# A helical minibinder against a methionine-rich cupredoxin surface

A methionine stands out at this site: the middle one of three in a single short loop, lying against both helices that the starting binder presents. The target is an EfeO-type cupredoxin-like domain-containing protein from a Kofleriaceae bacterium, and the binder is a helical minibinder of 65 residues. Every structure and outcome here comes from prediction, not from measurement.

Target sequence: MRCELLAIAVALALVGCEKKADKPAAPPPPAAPTVAADGTRSIPINVNDEGFDPAKITARPGEKLELVFTRRTKSACGAQVKVADGPVKELAIGEPVTIAITAPPSGQIAFACGMDMMTGVVVVN

Starting binder: NEWRRMKRYLRRELKRYRREAKKKGKQKVLDMIDYVLRQMNKTEDASPAEMAKFQKDHRKIARML

Predicted complex (target, then binder):
């Protein structure tokens, strides 16, 4: 009699555990931007399955920025990043990579994944 | 409308490319296709610029297949 009750309880527990294991958690929000003593803004950017977060950054003419990319996606689309015509940087999941830029007098600077499919911009105002 | 016709056409081609990339073991191309299909599914009414981007991405995937 006890064996049947134990078997039912074990089966329910196993079914419950299996059901929740397959859903990915929502990606965390990016960390807050910071400002260094020299006025350089550090802008954290997550590289998610959906693309860059944030994908649009505003800057002042001549402003110094550090774009801090953190890869959250397992997709090969998130394995590399580049800013403008700069060198491709490899991204390991969870390891921040910093790319420093100086905003131009006007216009924008594009950033993209290594496959040029995920895109973002730094817009000069 | 124009977007719905384009979406239907591009999705059909991308699904065919996905089968081919899977046979060839091209994981990068599979990841690209899945990204584009996900973006298309989220897009109810694409602007002309968004449509051009989808066409550009479709051409890139075709070249890498």
């Amino acid at each position: 009699m006890r064996c049947e009750l134990l078997a039912i309880a074990v089966a329910l527990a196993l079914v419950g555990c299996e059901k929740k294991a397959d859903k990915p958690a929502a990606p965390p929000p990016p960390a807050a931007p910071t400002v260094a003593a020299d006025g350089t803004r550090s802008i954290p950017i997550n590289v998610n399955d959906e693309g860059f977060d944030p994908a649009k950054i505003t800057a002042r003419p001549g402003e110094k920025l550090e774009l801090v990319f953190t890869r959250r996606t397992k997709s090969a689309c998130g394995a590399q990043v580049k800013v403008a015509d700069g060198p491709v940087k490899e991204l390991a999941i969870g390891e921040p990579v910093t790319i420093a830029i100086t905003a131009p007098p006007s216009g924008q600077i594009a950033f993209a994944c290594g496959m040029d499919m995920m895109t973002g911009v730094v817009v000069v105002n | 409308n124009e977007w719905r016709r384009m979406k239907r056409y591009l999705r059909r081609e991308l699904k065919r490319y996905r089968r081919e990339a899977k046979k060839k073991g091209k994981q990068k191309v599979l990841d690209m296709i899945d990204y584009v299909l996900r973006q298309m599914n989220k897009t109810e009414d694409a602007s002309p610029a968004e449509m051009a981007k989808f066409q550009k991405d479709h051409r890139k995937i075709a070249r890498m297949l």

That methionine is the target's Met117, flanked by Met115, Asp116 and Met118. Two other target loops contribute, one carrying Asp49 and Glu50, the other Ser75, Ala76 and Cys77. The binder's helix 2 runs across all three loops, while helix 3 lies along the methionine loop. Each design is built on the best so far, which I call the reference, and is compared with it. All substitutions are in the binder.

## The middle of helix 2

When Tyr35→Phe/Val36→Met is modeled, the complex is stabilized, and this design becomes the reference. Tyr35 lies against the target's Met117 and Met118. Phe35 keeps both and also reaches Glu50 and Cys77, while the binder's Lys53 picks up a hydrogen bond to the backbone of target Asp116. Position 36 only grazes Met117 with either side chain. Losing the hydroxyl may let the ring settle among the sulfur-containing side chains, but the two substitutions arrive together and neither can claim the gain alone.

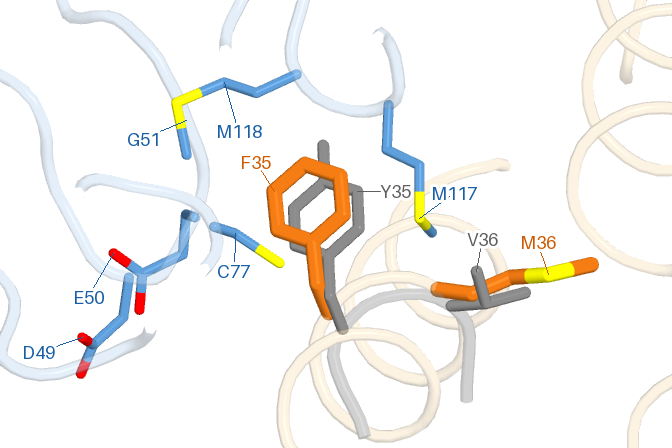
Tyr35→Phe/Val36→Met near target Glu50, Cys77, Met117 and Met118, with old side chains gray, new ones orange and target residues blue. Dashes in these pictures mark polar contacts in a single prediction; the text goes by what most predictions agree on, which may be fewer bonds.

## The periphery and the acidic loop

Glu20→Leu/Arg63→Lys leaves the binder's predicted hold on the target about as it was, so the reference stands. Position 20 is in helix 1 and position 63 is near the end of helix 3. Neither makes lasting contact with the target before or after, which probably explains the indifference.

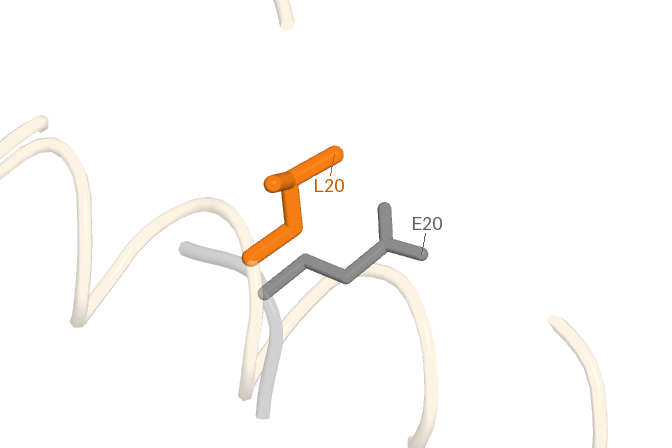
Glu20→Leu, with no target residue near enough to be drawn.

Once Glu20→Leu/Arg38→Met/His58→Leu is introduced, the binder is predicted to be much weaker. Positions 20 and 58 stay clear of the target. Arg38, on helix 2, lies against target Asp49 and hydrogen-bonds to its backbone, whereas methionine keeps only the packing. The whole pose also moves: the binder's Lys42 finds a salt bridge with Asp49 and Phe35 trades Glu50 for Ser75, while Asp31 loses its contact with target Ser75 and its hydrogen bond to the Ala76 backbone. Those losses may account for the drop, though I cannot say which substitution drives the shift.

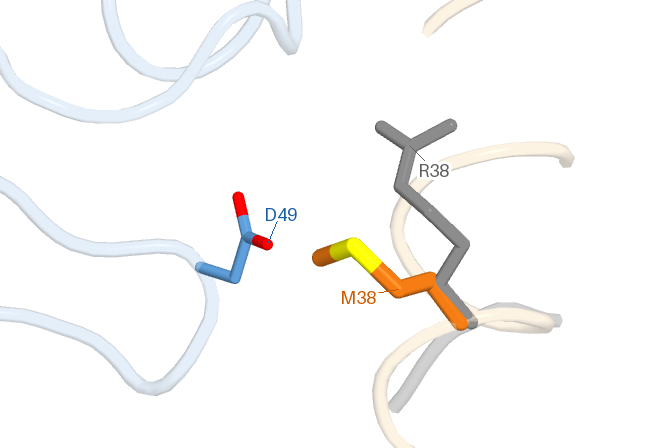
Arg38→Met beside target Asp49, with the earlier binder superimposed on the new pose.

## Where helix 2 meets the Ser75 loop

Modeling Asp31→Ala sharply destabilizes the complex. In the reference, Asp31 rests on target Ser75 and Ala76 and hydrogen-bonds to the Ala76 backbone. With alanine, no reliable binding pose emerges. A carboxylate is a good partner for an exposed backbone amide, and since this is a lone substitution, I infer that the aspartate helps fix helix 2 against this loop.

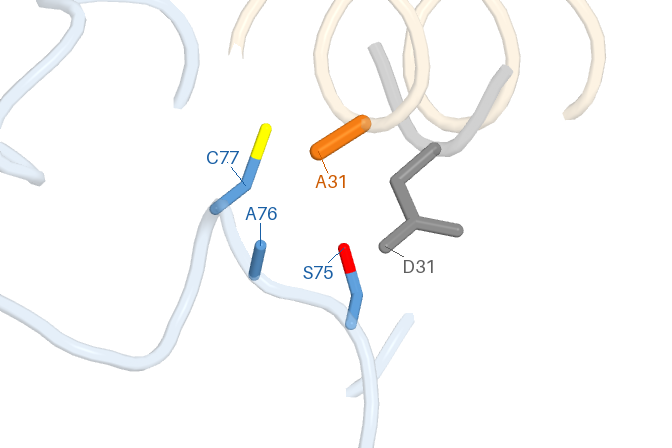
Asp31→Ala beside target Ser75, Ala76 and Cys77.

Val29→Ala/Arg38→Met loosens the predicted grip relative to the reference. Position 29 has no persistent target contact in either form. Met38 again lies against target Asp49 without arginine's backbone hydrogen bond. That missing bond is the visible cost in this setting, although an indirect effect of Ala29 cannot be excluded.

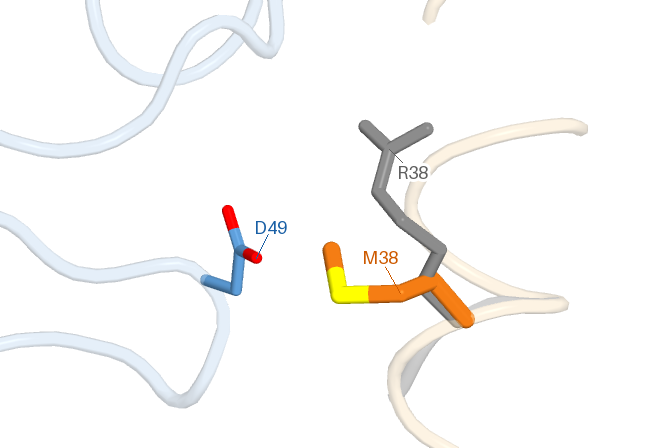
Arg38→Met next to target Asp49, with the preceding binder overlaid on the new pose.

With Asp31→Ser/Met32→Leu in place, the expected binding is far weaker. The model no longer places the binder with confidence, so there are no new contacts to read. Serine is probably too short to stand in for aspartate at target Ala76, and branched leucine may fit less well than Met32 against target Met115 and Met117. Given the alanine result, position 31 could suffice to explain the loss.

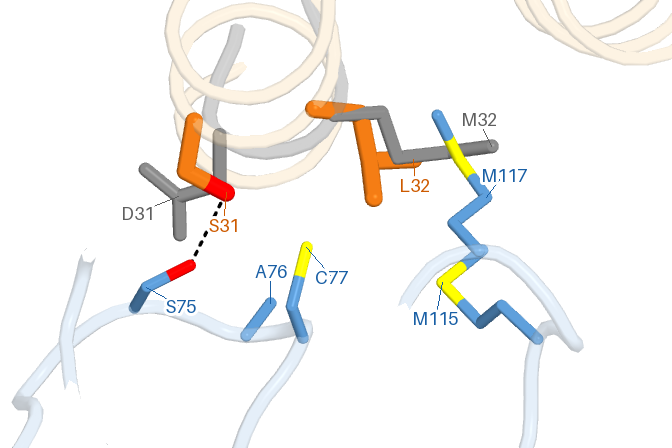
Asp31→Ser/Met32→Leu among target Ser75, Ala76, Cys77, Met115 and Met117.

## Between the loops and along helix 2

When Met32→Tyr is modeled, the complex gains stability, and this design is the new reference. Tyrosine keeps the contacts with target Met115 and Met117 and extends to Ala76 and Cys77, so one side chain now spans two loops. Aromatic rings pack well against sulfur, which probably suits this spot. Met115 also changes partners, losing the binder's Lys28 and gaining Met64 from helix 3.

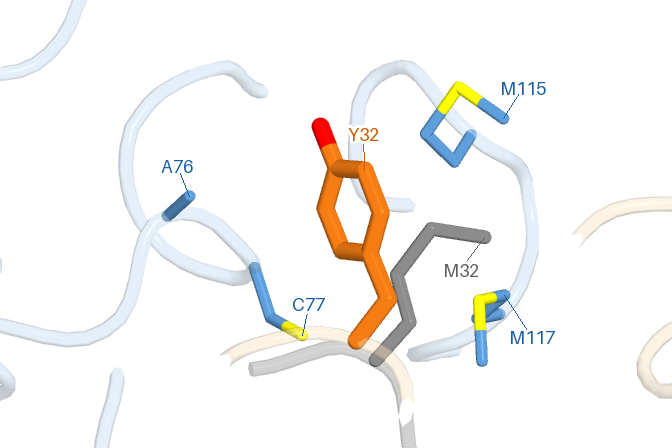
Met32→Tyr with target Ala76, Cys77, Met115 and Met117.

Lys28→Val/Val29→Ala/Arg38→Met tightens the computed hold, and all three substitutions are carried into the reference. Val28 touches target Ala76 as the lysine does, and Ala29 remains off the interface. Met38 gives up the hydrogen bond to Asp49 but now lies along both Asp49 and Glu50.

Two of these substitutions were predicted to weaken binding earlier. It is tempting to credit Val28, a compact nonpolar partner for an alanine, but Tyr32 is also new since then and may change how the helix sits. The gain belongs to the combination in this background.

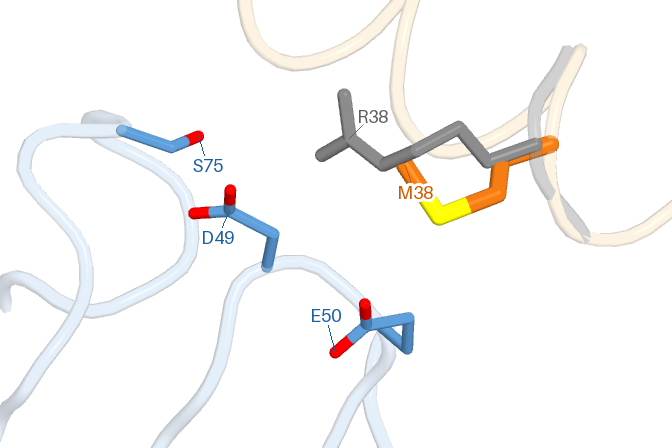
Arg38→Met near target Asp49, Glu50 and Ser75.

## Helix 3 and the methionine loop

Once Phe35→Trp/Lys53→Met/Lys60→Glu goes in, the binder is predicted to be much weaker, and no convincing pose is found. In the reference, Lys53 hydrogen-bonds to the backbone of target Asp116 and Met117, and Lys60 to that of Met115. Neither methionine nor glutamate can donate such bonds from its side chain. Tryptophan may also be too large for the space Phe35 fills between the target loops. Any of the three could be responsible.

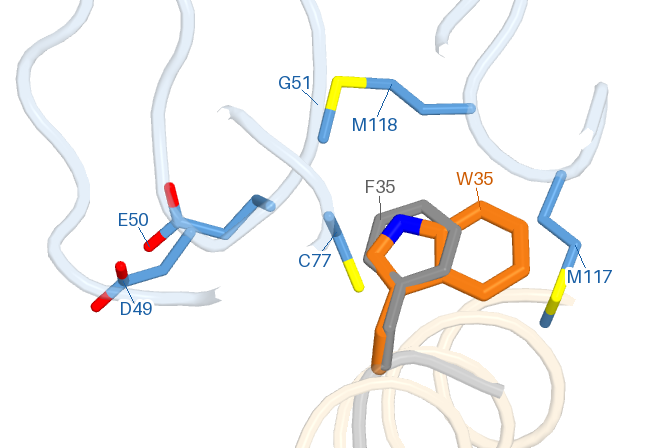
Phe35→Trp near target Glu50, Cys77, Met117 and Met118, with the variant overlaid on the reference pose.

In the model, Lys42→Ile/Lys53→Pro/Met64→Ile strongly destabilizes the complex and leaves the binder's position uncertain. Lys42 only brushes target Glu50, and Met64 rests on target Met115, a contact that shorter isoleucine might not keep. Pro53 is my main suspect, since it removes the amine that binds the methionine loop's backbone and may distort helix 3, but it is not tested alone.

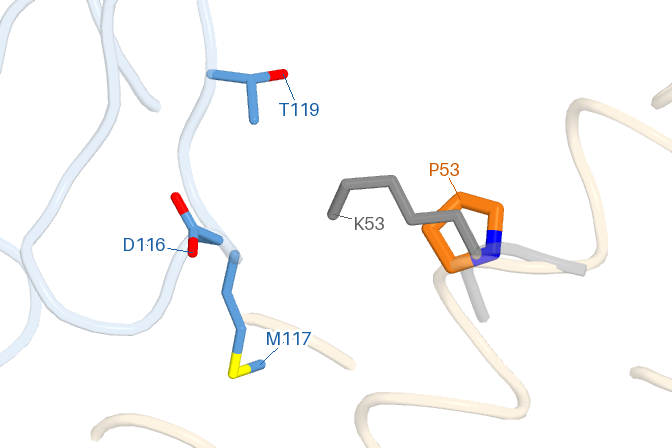
Lys53→Pro beside target Asp116, Met117 and Thr119, with the variant overlaid on the reference pose.

Asp57→Pro leaves the predicted hold far looser, with no dependable pose. Asp57 sits in the middle of helix 3, against target Met117. Proline lacks the amide hydrogen a helix needs, so a kink here could displace Lys53 and Lys60 on either side. This probably says more about the helix than about any need for aspartate.

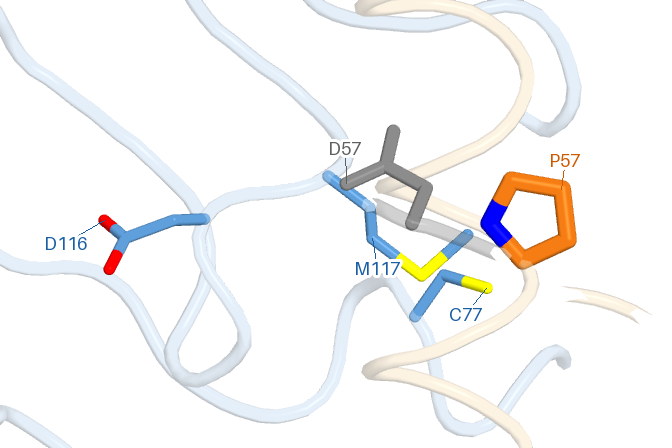
Asp57→Pro near target Cys77, Asp116 and Met117, with the variant set on the reference pose.

## Across the face of helix 2

On introducing Phe35→Tyr/Met38→Gln/Lys60→Arg, the binder is expected to bind much more weakly, and its placement becomes unreliable. These look like mild exchanges, but each alters a contact: a hydroxyl returns to the ring beside target Cys77 and Met118, an amide replaces the thioether along Asp49 and Glu50, and a broad guanidinium replaces the amine at the Met115 backbone. The starting binder accommodates Tyr35, so I would not blame the hydroxyl alone.

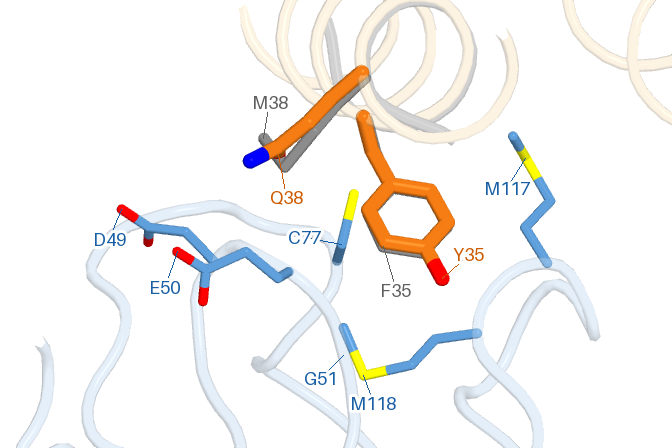
Phe35→Tyr/Met38→Gln near target Asp49, Glu50, Cys77, Met117 and Met118, with the variant set on the reference pose.

When Asp31→His is modeled, the complex is greatly destabilized. Yet histidine still lies on target Ser75 and Ala76 and still hydrogen-bonds to the Ala76 backbone, so the contacts do not explain the result. Aspartate's charge or compact shape may matter beyond simply making that bond.

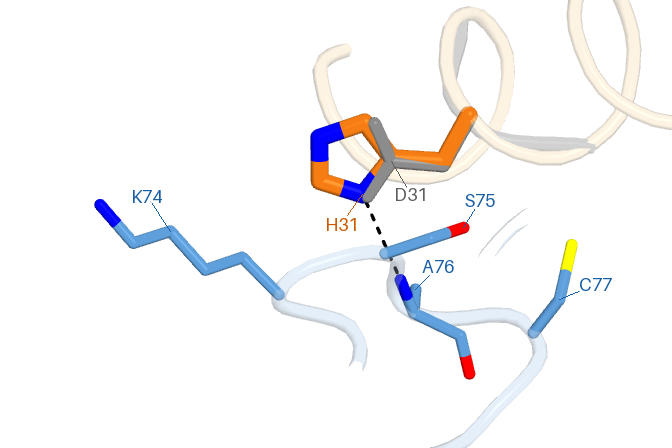
Asp31→His beside target Lys74, Ser75, Ala76 and Cys77.

Tyr32→Met loosens the modeled grip. In this reference, Tyr32 touches target Cys77, Met115 and Met117. Methionine keeps the latter two but does not reach Cys77, and the binder's Met64 comes away from Met115. Having seen this single substitution in both directions, I take the ring's reach across the two loops as the likely advantage.

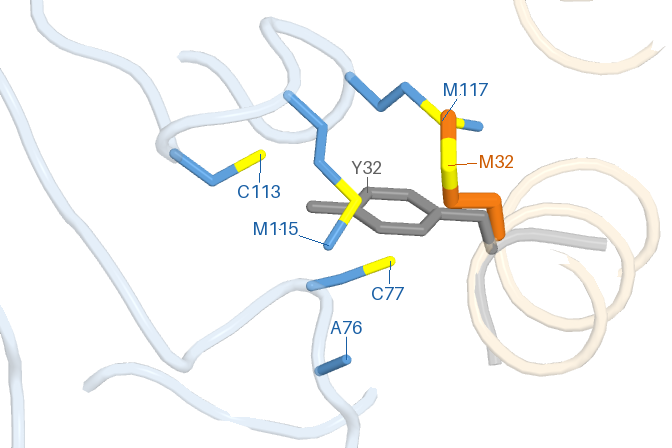
Tyr32→Met with target Ala76, Cys77, Cys113, Met115 and Met117.

## Backbone contacts around the site

Once Asp31→Leu/Gln39→Glu is introduced, the prediction is a far weaker binder with no trustworthy pose. Leucine is about the size of aspartate but offers no hydrogen bond to target Ala76. Gln39 hydrogen-bonds to the backbone of target Glu50, and glutamate would both lose the amide donor and bring negative charge up to an acidic loop. Both substitutions are plausible causes.

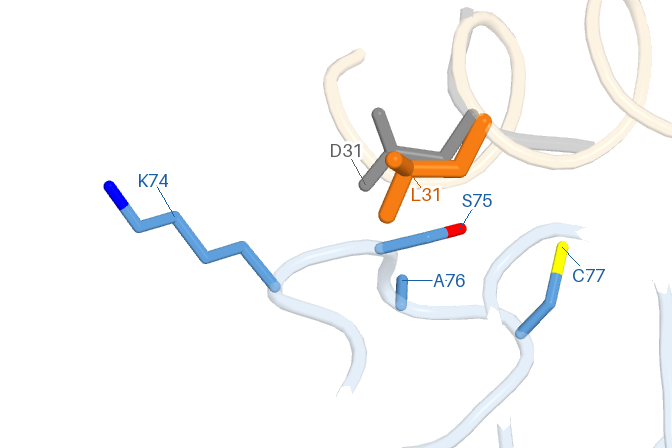
Asp31→Leu beside target Lys74, Ser75, Ala76 and Cys77, with the variant superimposed on the reference pose.

Modeling Lys53→Arg/Ile61→Gly destabilizes the complex severely, again without a credible pose. Arginine keeps the charge but may not reproduce lysine's geometry at the backbone of target Asp116 and Met117. Glycine removes the side chain that Ile61 lays against Met117 and tends to weaken a helix. The two effects cannot be separated.

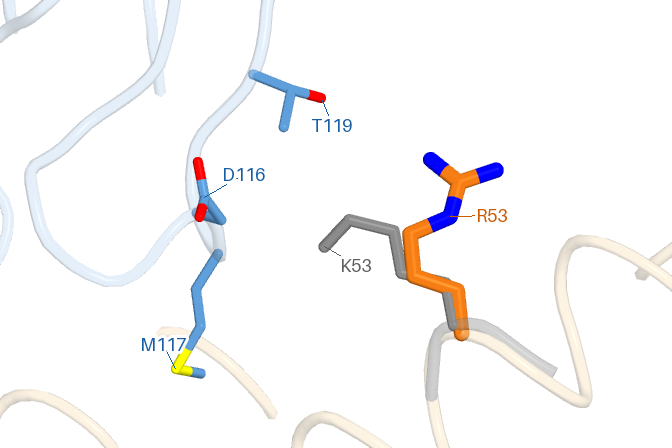
Lys53→Arg near target Asp116, Met117 and Thr119, with the variant superimposed on the reference pose.

## The resulting interface

The best design overall is the reference carrying Lys28→Val/Val29→Ala/Met32→Tyr/Tyr35→Phe/Val36→Met/Arg38→Met. It is predicted to bind far better than the starting design, and its interface is modeled with confidence.

Final binder: NEWRRMKRYLRRELKRYRREAKKKGKQVALDYIDFMLMQMNKTEDASPAEMAKFQKDHRKIARML

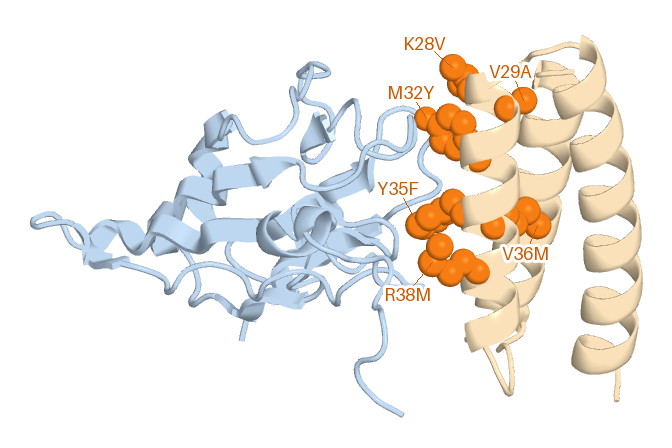
The whole final complex, with the target pale blue, the binder pale orange and side chains that differ from the start as orange spheres.

## What this target wants

The predictions favor a largely nonpolar cradle for the target's methionines. At its center are the binder's Tyr32 and Phe35, both reaching from Met117 to Cys77, with the firmest evidence for Tyr32. Met36, Asp57 and Ile61 complete the packing around Met117, and Met64 covers Met115. At the edges, Val28 on Ala76 and Met38 along Asp49 and Glu50 are favored only as part of a combination.

Around this core, the models favor polar side chains that bind the target's backbone. Asp31 at Ala76 is the clearest case, as every design replacing it fares much worse. Lys53 and Lys60 at the methionine loop and Gln39 at Glu50 also look worth keeping, though they are only ever changed alongside other residues.

The predictions argue against proline in helix 3 and against replacing Asp31, even with a residue that keeps its contacts. More tentatively, they disfavor glycine at 61, a bulkier ring at 35, and acidic side chains at 39 or 60.